Interviewer: The target is Rho GTPase-activating protein gacHH from Dictyostelium discoideum: SNKESLPFRRDVIEKVINHLRENSLDTEGIFRLSGNMESVRGIVKSFAHGEPNLSFEVHNISNALKHYLRSLDPPLIPYEFFLMLLDARKNEDAETIRNIFWKIPSDNRVVLTLLVDLMVKISENSNVNKMNSKNLSIVFGPTILKPRTPTLDRMALMTETQLQCGIIQTFIEDFHYIF

The starting antibody Fv is: VH: EVQLVESGGDLVQPGGSLRLSCAASGFTFSTYWMNWVRQAPGKGLEWVSFISDFGSVIYYADSVKGRFTISRDNAKKSLYLQMTSLRAEDTAVYYCARDEWEYFDLWGQGTLVTVSS VL: EIVMTQSPATLSVSPGERATLSCRASQSVRSDLAWYQQKPGQAPRRLIYDASTRATGIPARFSGSGSGTEFTLTISSLQSEDFAIYYCQQYYDWPPTFGGGTKVEIK

Computed backbone of the complex, before any changes:
């Protein structure tokens, strides 16, 4: 596939998250259901250019945000925090997860806080939108937390992915403690 | 019209291997998360494994972890369960289940796996 | 993991009468609970999701209630086709878990 590393644009991500906060909390399957891939690709391009085009159906915007975050290099949670977070999650150590979060660079922390706050609001309305913390963790685990060098070992990859999802679930469920 | 059809259930010896298949039809398979759920004869339901729409997230029940491998082929609209190191307690009807919102809205009719000497 | 306990194990009910099935979770699952019906030789069928929402095509005599740790499935006027085993399932956390089932049989 195409190698497309996209620039981290805090201001763009903030605008997109704010738009979704206002328009997506009642949307069934938000972040889980597909968008139109041609539209999604165009929207991602607008994010990368610093001029987010939000005049689309909400599923296209949410899918574009996912795709944009997935394409960041380094990822939203920088590579050096990957193993520390996974280890803290394996030990079920929310205090250590909190300590690691506060070491993340300031711009990344702001964006991560806004993103997780959006996920909290979505999960609080899961009776309507169907997206509880578990569903959201599946969507966002491998999206924003990933290793610098992916393993080729299938068993190790599975374990890492489960821990990635677990970290996101911890962020959502313990939001007020960690953030 | 909308259906899941399991196949591959058989009689196998302890320590043996078996591959189950589930063919989906009548819906857009690639947009759904999928599960395997099993039921031992005369017993209740036990969740076995989960796979996300493109396979990036996979979970297993502790009882099968390390022995079973879930996979999918979206082009063939098919879900698979590769079972190894089979034990008597793995004897069950295995259901393929479509994951709507973490509850299972569509089930196949099941395929029987018997593990016996 | 979250243990789901169903009671009674067996419920004998005459046709036309009310059946009440109980499901208890070992910790809060909020409203992330589904109910399934399974007839002999058949796959389970989803009846209720989100604790109280009837799935499309499920008769109005089936209703679900509860939240947190205590949930109830009610069949308001039992029909002959309702004799089956009923399972609750939580989907709040991994792994998803089922109750042991309640068999509803003719009195």
């Amino acid at each position: 596939s195409n190698k497309e590393s996209l620039p981290f644009r805090r201001d763009v991500i903030e605008k997109v998250i704010n738009h979704l906060r206002e328009n997506s909390l009642d949307t069934e399957g938000i972040f889980r259901l597909s968008g139109n891939m041609e539209s999604v690709r165009g929207i991602v391009k607008s994010f990368a250019h610093g001029e987010p085009n939000l005049s689309f159906e909400v599923h296209n915007i949410s899918n574009a945000l996912k795709h944009y975050l997935r394409s960041l290099d380094p990822p939203l949670i920088p590579y050096e925090f990957f193993l520390m977070l996974l280890d803290a999650r394996k030990n079920e150590d929310a205090e250590t997860i909190r300590n690691i979060f506060w070491k993340i660079p300031s711009d990344n922390r702001v964006v991560l806080t806004l993103l997780v706050d959006l996920m909290v609001k979505i999960s609080e309305n899961s009776n309507v939108n169907k997206m509880n913390s578990k569903n959201l963790s599946i969507v966002f685990g491998p999206t924003i937390l990933k290793p610098r060098t992916p393993t080729l070992d299938r068993m190790a990859l599975m374990t890492e992915t489960q821990l990635q999802c677990g970290i996101i679930q911890t962020f959502i469920e313990d939001f007020h403690y960690i953030f | 019209e909308v259906q899941l059809v399991e196949s591959g259930g058989d009689l196998v010896q302890p320590g043996g291997s078996l591959r189950l298949s589930c063919a989906a039809s009548g819906f857009t398979f690639s947009t759904y998360w999928m599960n395997w759920v099993r039921q031992a004869p005369g017993k209740g339901l036990e969740w076995v494994s989960f796979i996300s729409d493109f396979g990036s997230v996979i979970y297993y029940a502790d009882s099968v972890k390390g022995r079973f491998t879930i996979s999918r082929d979206n082009a063939k609209k098919s879900l698979y369960l590769q079972m190894t190191s089979l034990r008597a307690e793995d004897t069950a009807v295995y259901y393929c289940a479509r994951d709507e919102w973490e509850y299972f809205d569509l089930w196949g009719q099941g395929t029987l796996v018997t593990v016996s000497s | 993991e979250i243990v789901m306990t169903q009671s009674p194990a067996t419920l004998s009910v005459s046709p036309g009468e009310r059946a009440t099935l109980s499901c208890r979770a070992s910790q809060s699952v909020r409203s992330d609970l589904a109910w399934y019906q399974q007839k002999p030789g058949q796959a389970p069928r989803r009846l209720i999701y989100d604790a109280s929402t009837r799935a499309t095509g499920i008769p109005a005599r089936f209703s679900g209630s509860g939240s947190g740790t205590e949930f109830t499935l009610t069949i308001s006027s039992l029909q002959s086709e309702d004799f089956a085993i009923y399972y609750c399932q939580q989907y709040y956390d991994w792994p998803p878990t089922f109750g042991g089932g309640t068999k509803v049989e003719i009195k």

Designer: The structures and binding effects here, however plausible, are computed rather than measured.

Interviewer: Numbering each chain sequentially, what happens with VH W33I/W101D plus VL W94D?

Designer: VH Trp33 rests on target Arg32, Asn135 and Ile138, VH Trp101 on target Glu28, Gly29, Arg32, Leu33 and Lys130, and VL Trp94 on target Lys134 and Ile138. The modelled interface deteriorates sharply, and the swaps are dropped. No reliable pose emerges. Losing so much aromatic surface probably explains it, though no single swap can be blamed.

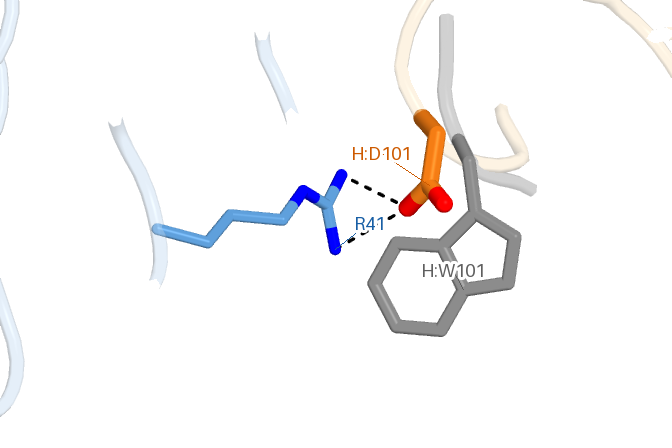
VH W101D near target Arg41, with the old binder overlaid on the new pose, the old side chain gray, the new orange and the target blue. Throughout, dashed lines are the polar contacts of just the one model drawn; the discussion ignores those that don't recur across predictions.

Interviewer: What about VH F54D/G55S/E100K?

Designer: None of the old residues holds a steady target contact. The predicted effect is slightly positive, and this mutant becomes the parent sequence. VH Asp54 forms a salt bridge with target Arg70, while the other two still make no lasting contact. That charge pair is the likeliest contributor, but it is not isolated.

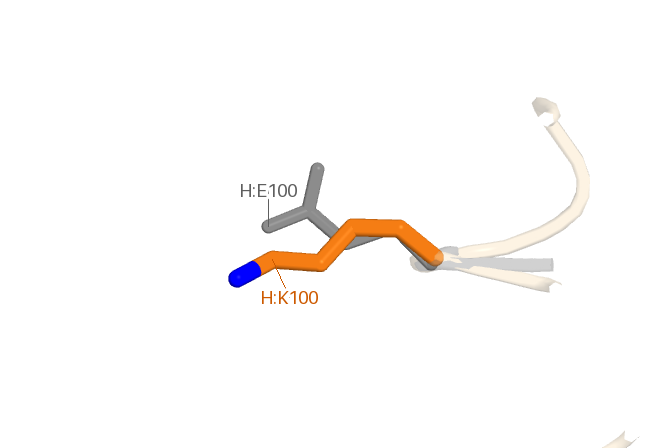
VH E100K, with no target residue close enough to draw.

Interviewer: And VH K65R, in the framework?

Designer: VH Lys65 only grazes target Met155 and Gln162. Predicted binding is essentially unchanged, so lysine stays. Arginine lies against target Met158 and hydrogen-bonds to target Gln162. With one hydrogen bond gained and another lost elsewhere, the added contacts bring no evident benefit.

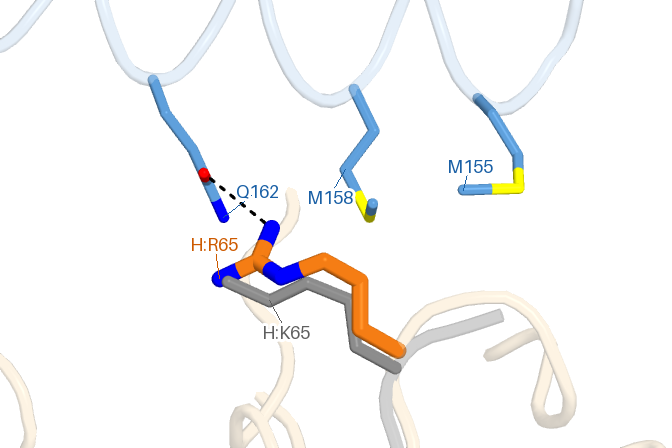
VH K65R beside target Met155, Met158 and Gln162.

Interviewer: How does VH W33D with VL D93W fare?

Designer: VH Trp33, in CDR-H1, covers target Arg32, Asn135 and Ile138, while VL Asp93 brushes target Lys134 and Gln169. This mutant is less likely to bind, by the model, and is set aside. VH Asp33 pairs with target Arg32, and VL Trp93 meets target Gln169 and Glu173. However, the pose shifts, and VH Val57 loses target Pro142, Thr161 and Cys165. New charge pairs seem a poor trade for that packing.

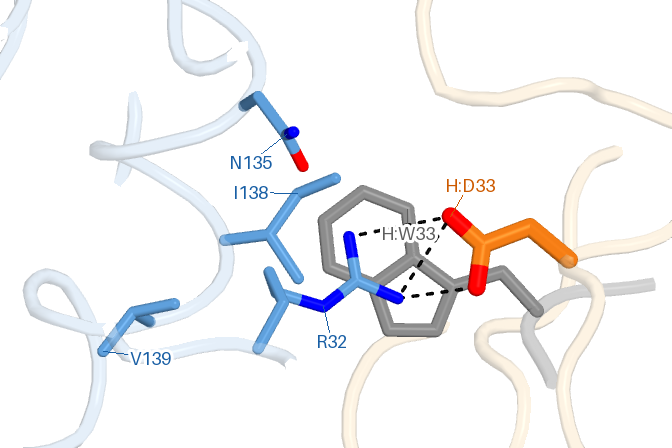
VH W33D with target Arg32, Asn135, Ile138 and Val139.

Interviewer: What comes of VH T31N with VL Y91W?

Designer: VH Thr31 hardly reaches target Ser34, and VL Tyr91, in CDR-L3, has a backbone hydrogen bond to target Lys134. The modelled interface improves greatly, and both swaps enter the parent sequence. VH Asn31 hydrogen-bonds to target Ser34, and VL Trp91 lies against target Lys134, although VL Trp94 loses target Ile138. The amide may reach farther and the larger ring may suit lysine's hydrocarbon stem, but this mutant cannot separate the two.

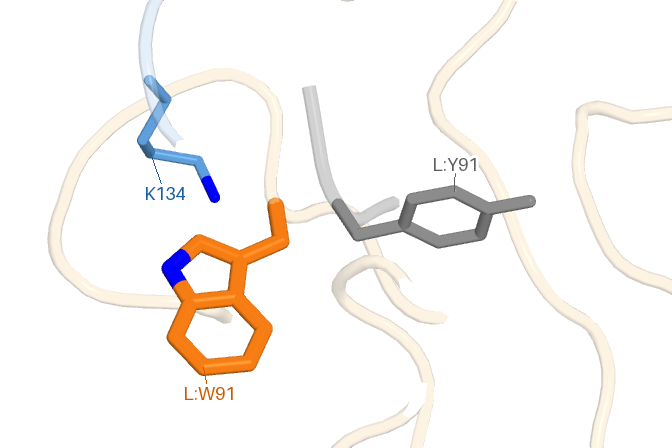
VL Y91W beside target Lys134.

Interviewer: And VH N31T with VL R30K/S31Y?

Designer: VH Asn31 has that bond to target Ser34, while the two CDR-L1 residues have no stable partner. The predicted effect is negative, so the parent sequence stands. Threonine gives up the hydrogen bond, and neither new VL residue engages the target. The lost bond is the visible change, which need not make it the cause.

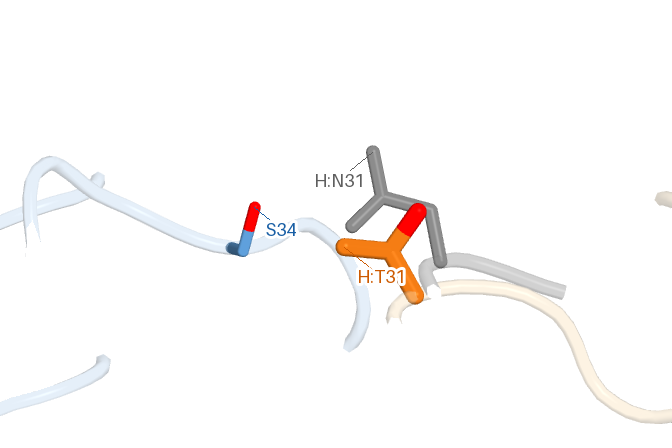
VH N31T beside target Ser34.

Interviewer: What does VH G66D with VL D93E do?

Designer: Framework VH Gly66 skims target Met155, and VL Asp93 now has no steady contact. The modelled interface deteriorates slightly, and neither swap is kept. VH Asp66 only brushes target Arg154 and Met155, and VL Glu93 finds no partner. Nearby VH residues gain contacts, but VL Trp94 loses target Lys134, which may account for the small cost.

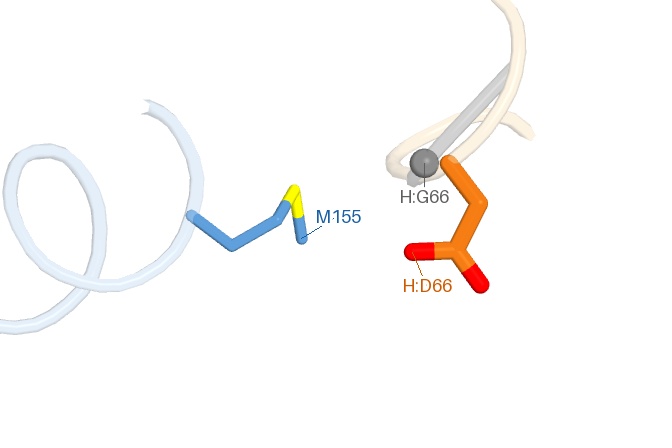
VH G66D near target Met155.

Interviewer: How about VH N35H/L106I with VL D50Y?

Designer: Only VL Asp50, in CDR-L2, engages the target, through a salt bridge to its Lys130. The mutant is about as likely to bind, by the model, and is not carried forward. VL Tyr50 leans on target Asn127 and hydrogen-bonds to its backbone. Further hydrogen bonds appear, while VH Glu102 loses its salt bridge to target Lys134, so gains and losses plausibly cancel.

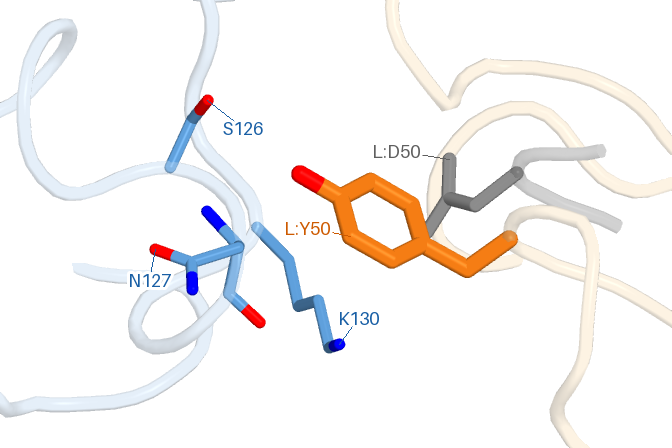
VL D50Y with target Ser126, Asn127 and Lys130.

Interviewer: And VL D50Y paired with VH G66D?

Designer: Again, VL Asp50 starts paired with target Lys130, and VH Gly66 just reaches target Met155. The predicted effect is neutral, leaving the parent sequence as it is. Tyrosine now rests on target Lys130 and bonds to its backbone, while VH Asp66 stays peripheral. The framework gains contacts with target Arg154, perhaps offset by CDR-H3 losing contacts with target Arg32 and Lys134.

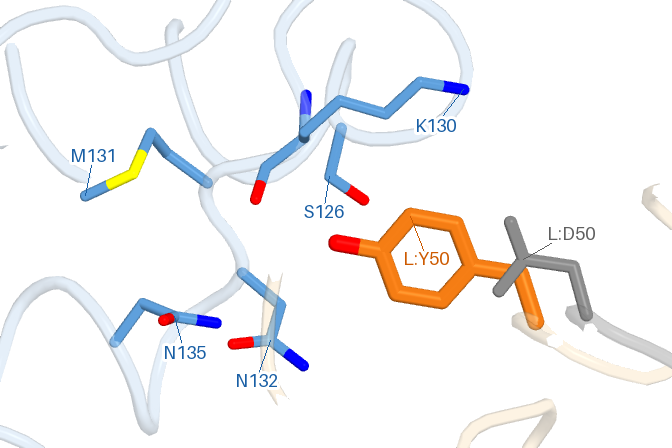
VL D50Y with target Ser126, Lys130, Met131, Asn132 and Asn135.

Interviewer: What happens with VH E102D/Y103A, in CDR-H3?

Designer: VH Glu102 hydrogen-bonds to target Asn132 and lies along target Lys134, forming a salt bridge. VH Tyr103 has no regular contact. The modelled interface improves slightly, making this the parent sequence. VH Asp102 keeps the bridge and bonds to both target Asn132 and Asn135, while VH Ala103 stays unengaged. VL Asp32 also bonds to target Asn132, and VL Trp94 regains target Ile138. The shorter acid may fit this polar patch better, though removing the neighboring ring could also matter.

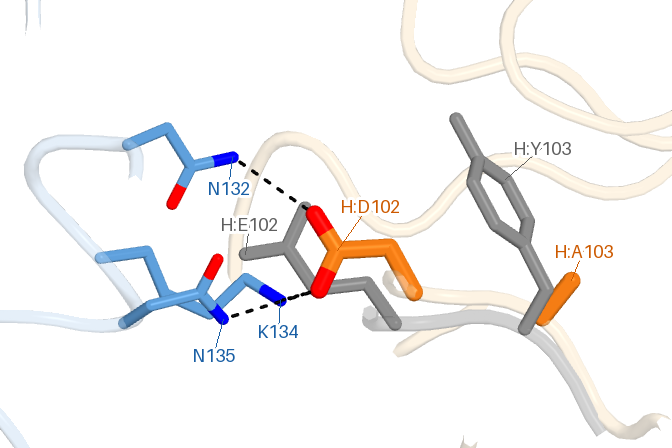
VH E102D/Y103A with target Asn132, Lys134 and Asn135.

Interviewer: What does VH L106I do alone?

Designer: VH Leu106, also in CDR-H3, has no persistent target contact. The modelled interface neither improves nor deteriorates appreciably, so leucine stays. Isoleucine finds no partner either, and although some contacts shift elsewhere, this conservative swap appears tolerated.

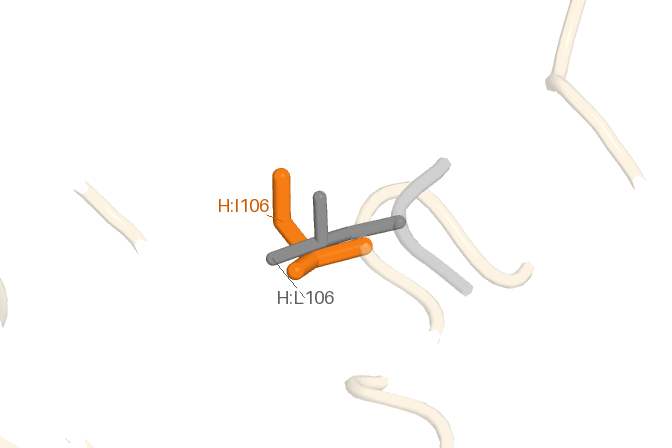
VH L106I, with no target residue near enough to show.

Interviewer: And VH N31T alone?

Designer: VH Asn31 hydrogen-bonds to target Ser34. Predicted binding hardly moves, and asparagine is retained. Threonine merely grazes that serine, so the bond looks dispensable here. That suggests VL Y91W drives the earlier large gain, although the surrounding sequence now differs.

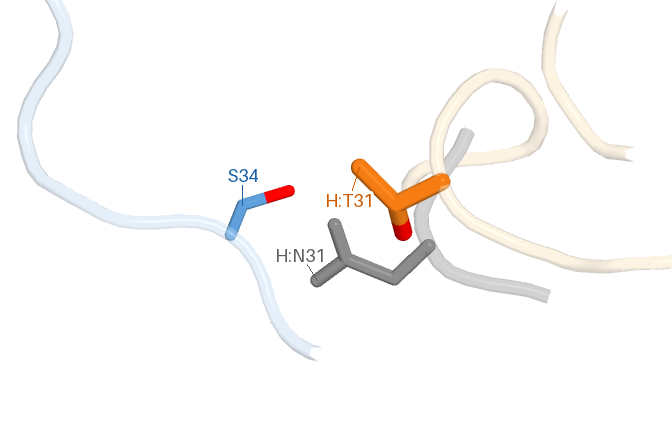
VH N31T near target Ser34.

Interviewer: What about VH V57Y with VL D50Q?

Designer: VH Val57, in CDR-H2, nestles among target Ile138, Pro142, Thr161 and Cys165, and VL Asp50 pairs with target Lys130. By the model, this mutant is less likely to bind, and it is dropped. VH Tyr57 trades target Pro142 for Gln162, and VL Gln50 makes only glancing contacts, without the salt bridge. Tyrosine may be too bulky for that helical patch. Glutamine may also cost something, since it lacks the replacement contacts of VL Tyr50.

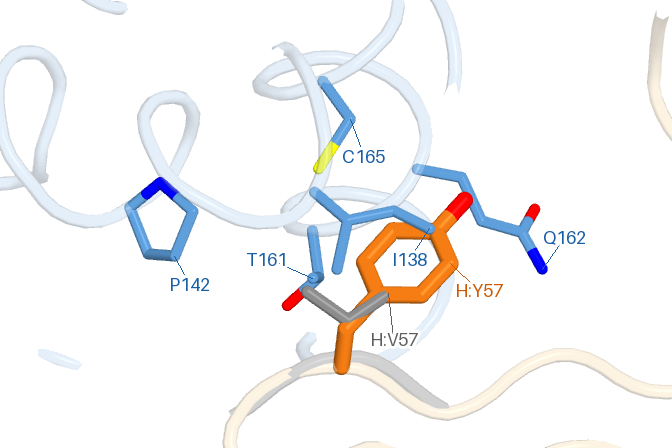
VH V57Y with target Ile138, Pro142, Thr161, Gln162 and Cys165.

Interviewer: And VH N31T with VL R30K?

Designer: VH Asn31 bonds to target Ser34, and VL Arg30 has no steady partner. The predicted effect is negligible, so the parent sequence holds. The hydrogen bond disappears, and VL Lys30 stays unengaged. This casts suspicion on VL S31Y in the earlier mutant containing both swaps, though the parent sequences differ and the contacts offer no explanation.

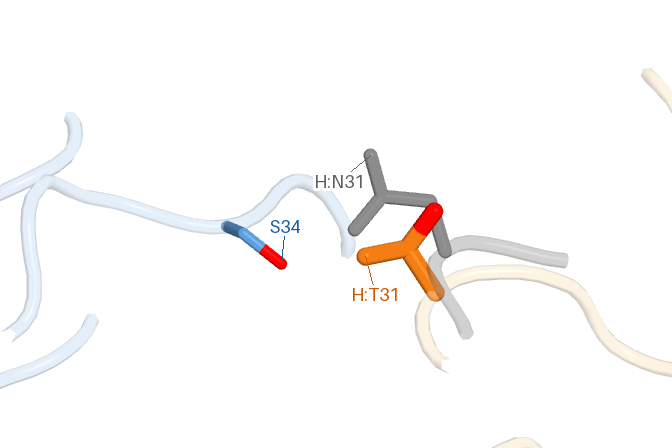
VH N31T and target Ser34.

Interviewer: Which design comes out best overall?

Designer: The one carrying VH T31N/F54D/G55S/E100K/E102D/Y103A and VL Y91W. It is far more likely to bind than the start, by the model, and its interface is confidently predicted. Its sequence is: VH: EVQLVESGGDLVQPGGSLRLSCAASGFTFSNYWMNWVRQAPGKGLEWVSFISDDSSVIYYADSVKGRFTISRDNAKKSLYLQMTSLRAEDTAVYYCARDKWDAFDLWGQGTLVTVSS VL: EIVMTQSPATLSVSPGERATLSCRASQSVRSDLAWYQQKPGQAPRRLIYDASTRATGIPARFSGSGSGTEFTLTISSLQSEDFAIYYCQQWYDWPPTFGGGTKVEIK

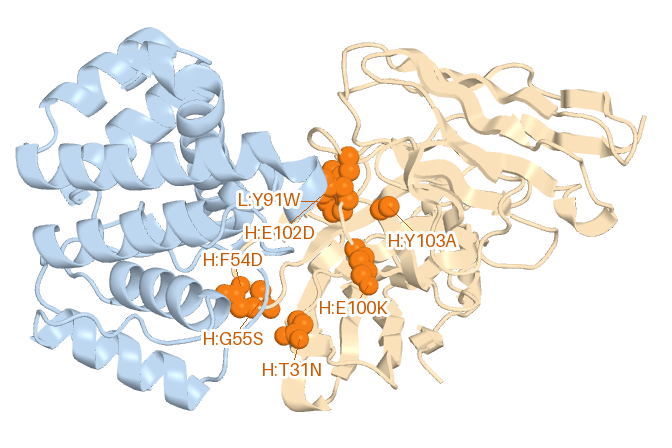
The final complex, with the target pale blue, the binder pale orange and side chains that differ from the start as orange spheres.

Interviewer: So what does this target want from a binder?

Designer: The predictions favor aromatic packing supported by acidic side chains. VH Trp33, VH Phe50 and VL Trp94 gather around target Ile138, VH Trp101 covers target Glu28, Gly29, Arg32 and Lys130, and VL Trp91 lies against target Lys134. Compact, hydrophobic VH Val57 suits the patch around target Pro142, with VH Tyr59 and Tyr60 meeting target Gln162 and Met158.

Aspartates answer the target's positive charges: VH Asp54 with target Arg70, VH Asp99 with target Arg32, VH Asp102 with target Lys134, and VL Asp50 with target Lys130. VH position 31 accepts asparagine or threonine, and extra framework contacts bring no clear predicted gain. The predictions disfavor mutants that replace the interface tryptophans with smaller or acidic residues, or that combine bulk at VH position 57 with glutamine at VL position 50, though these warnings all rest on combined swaps.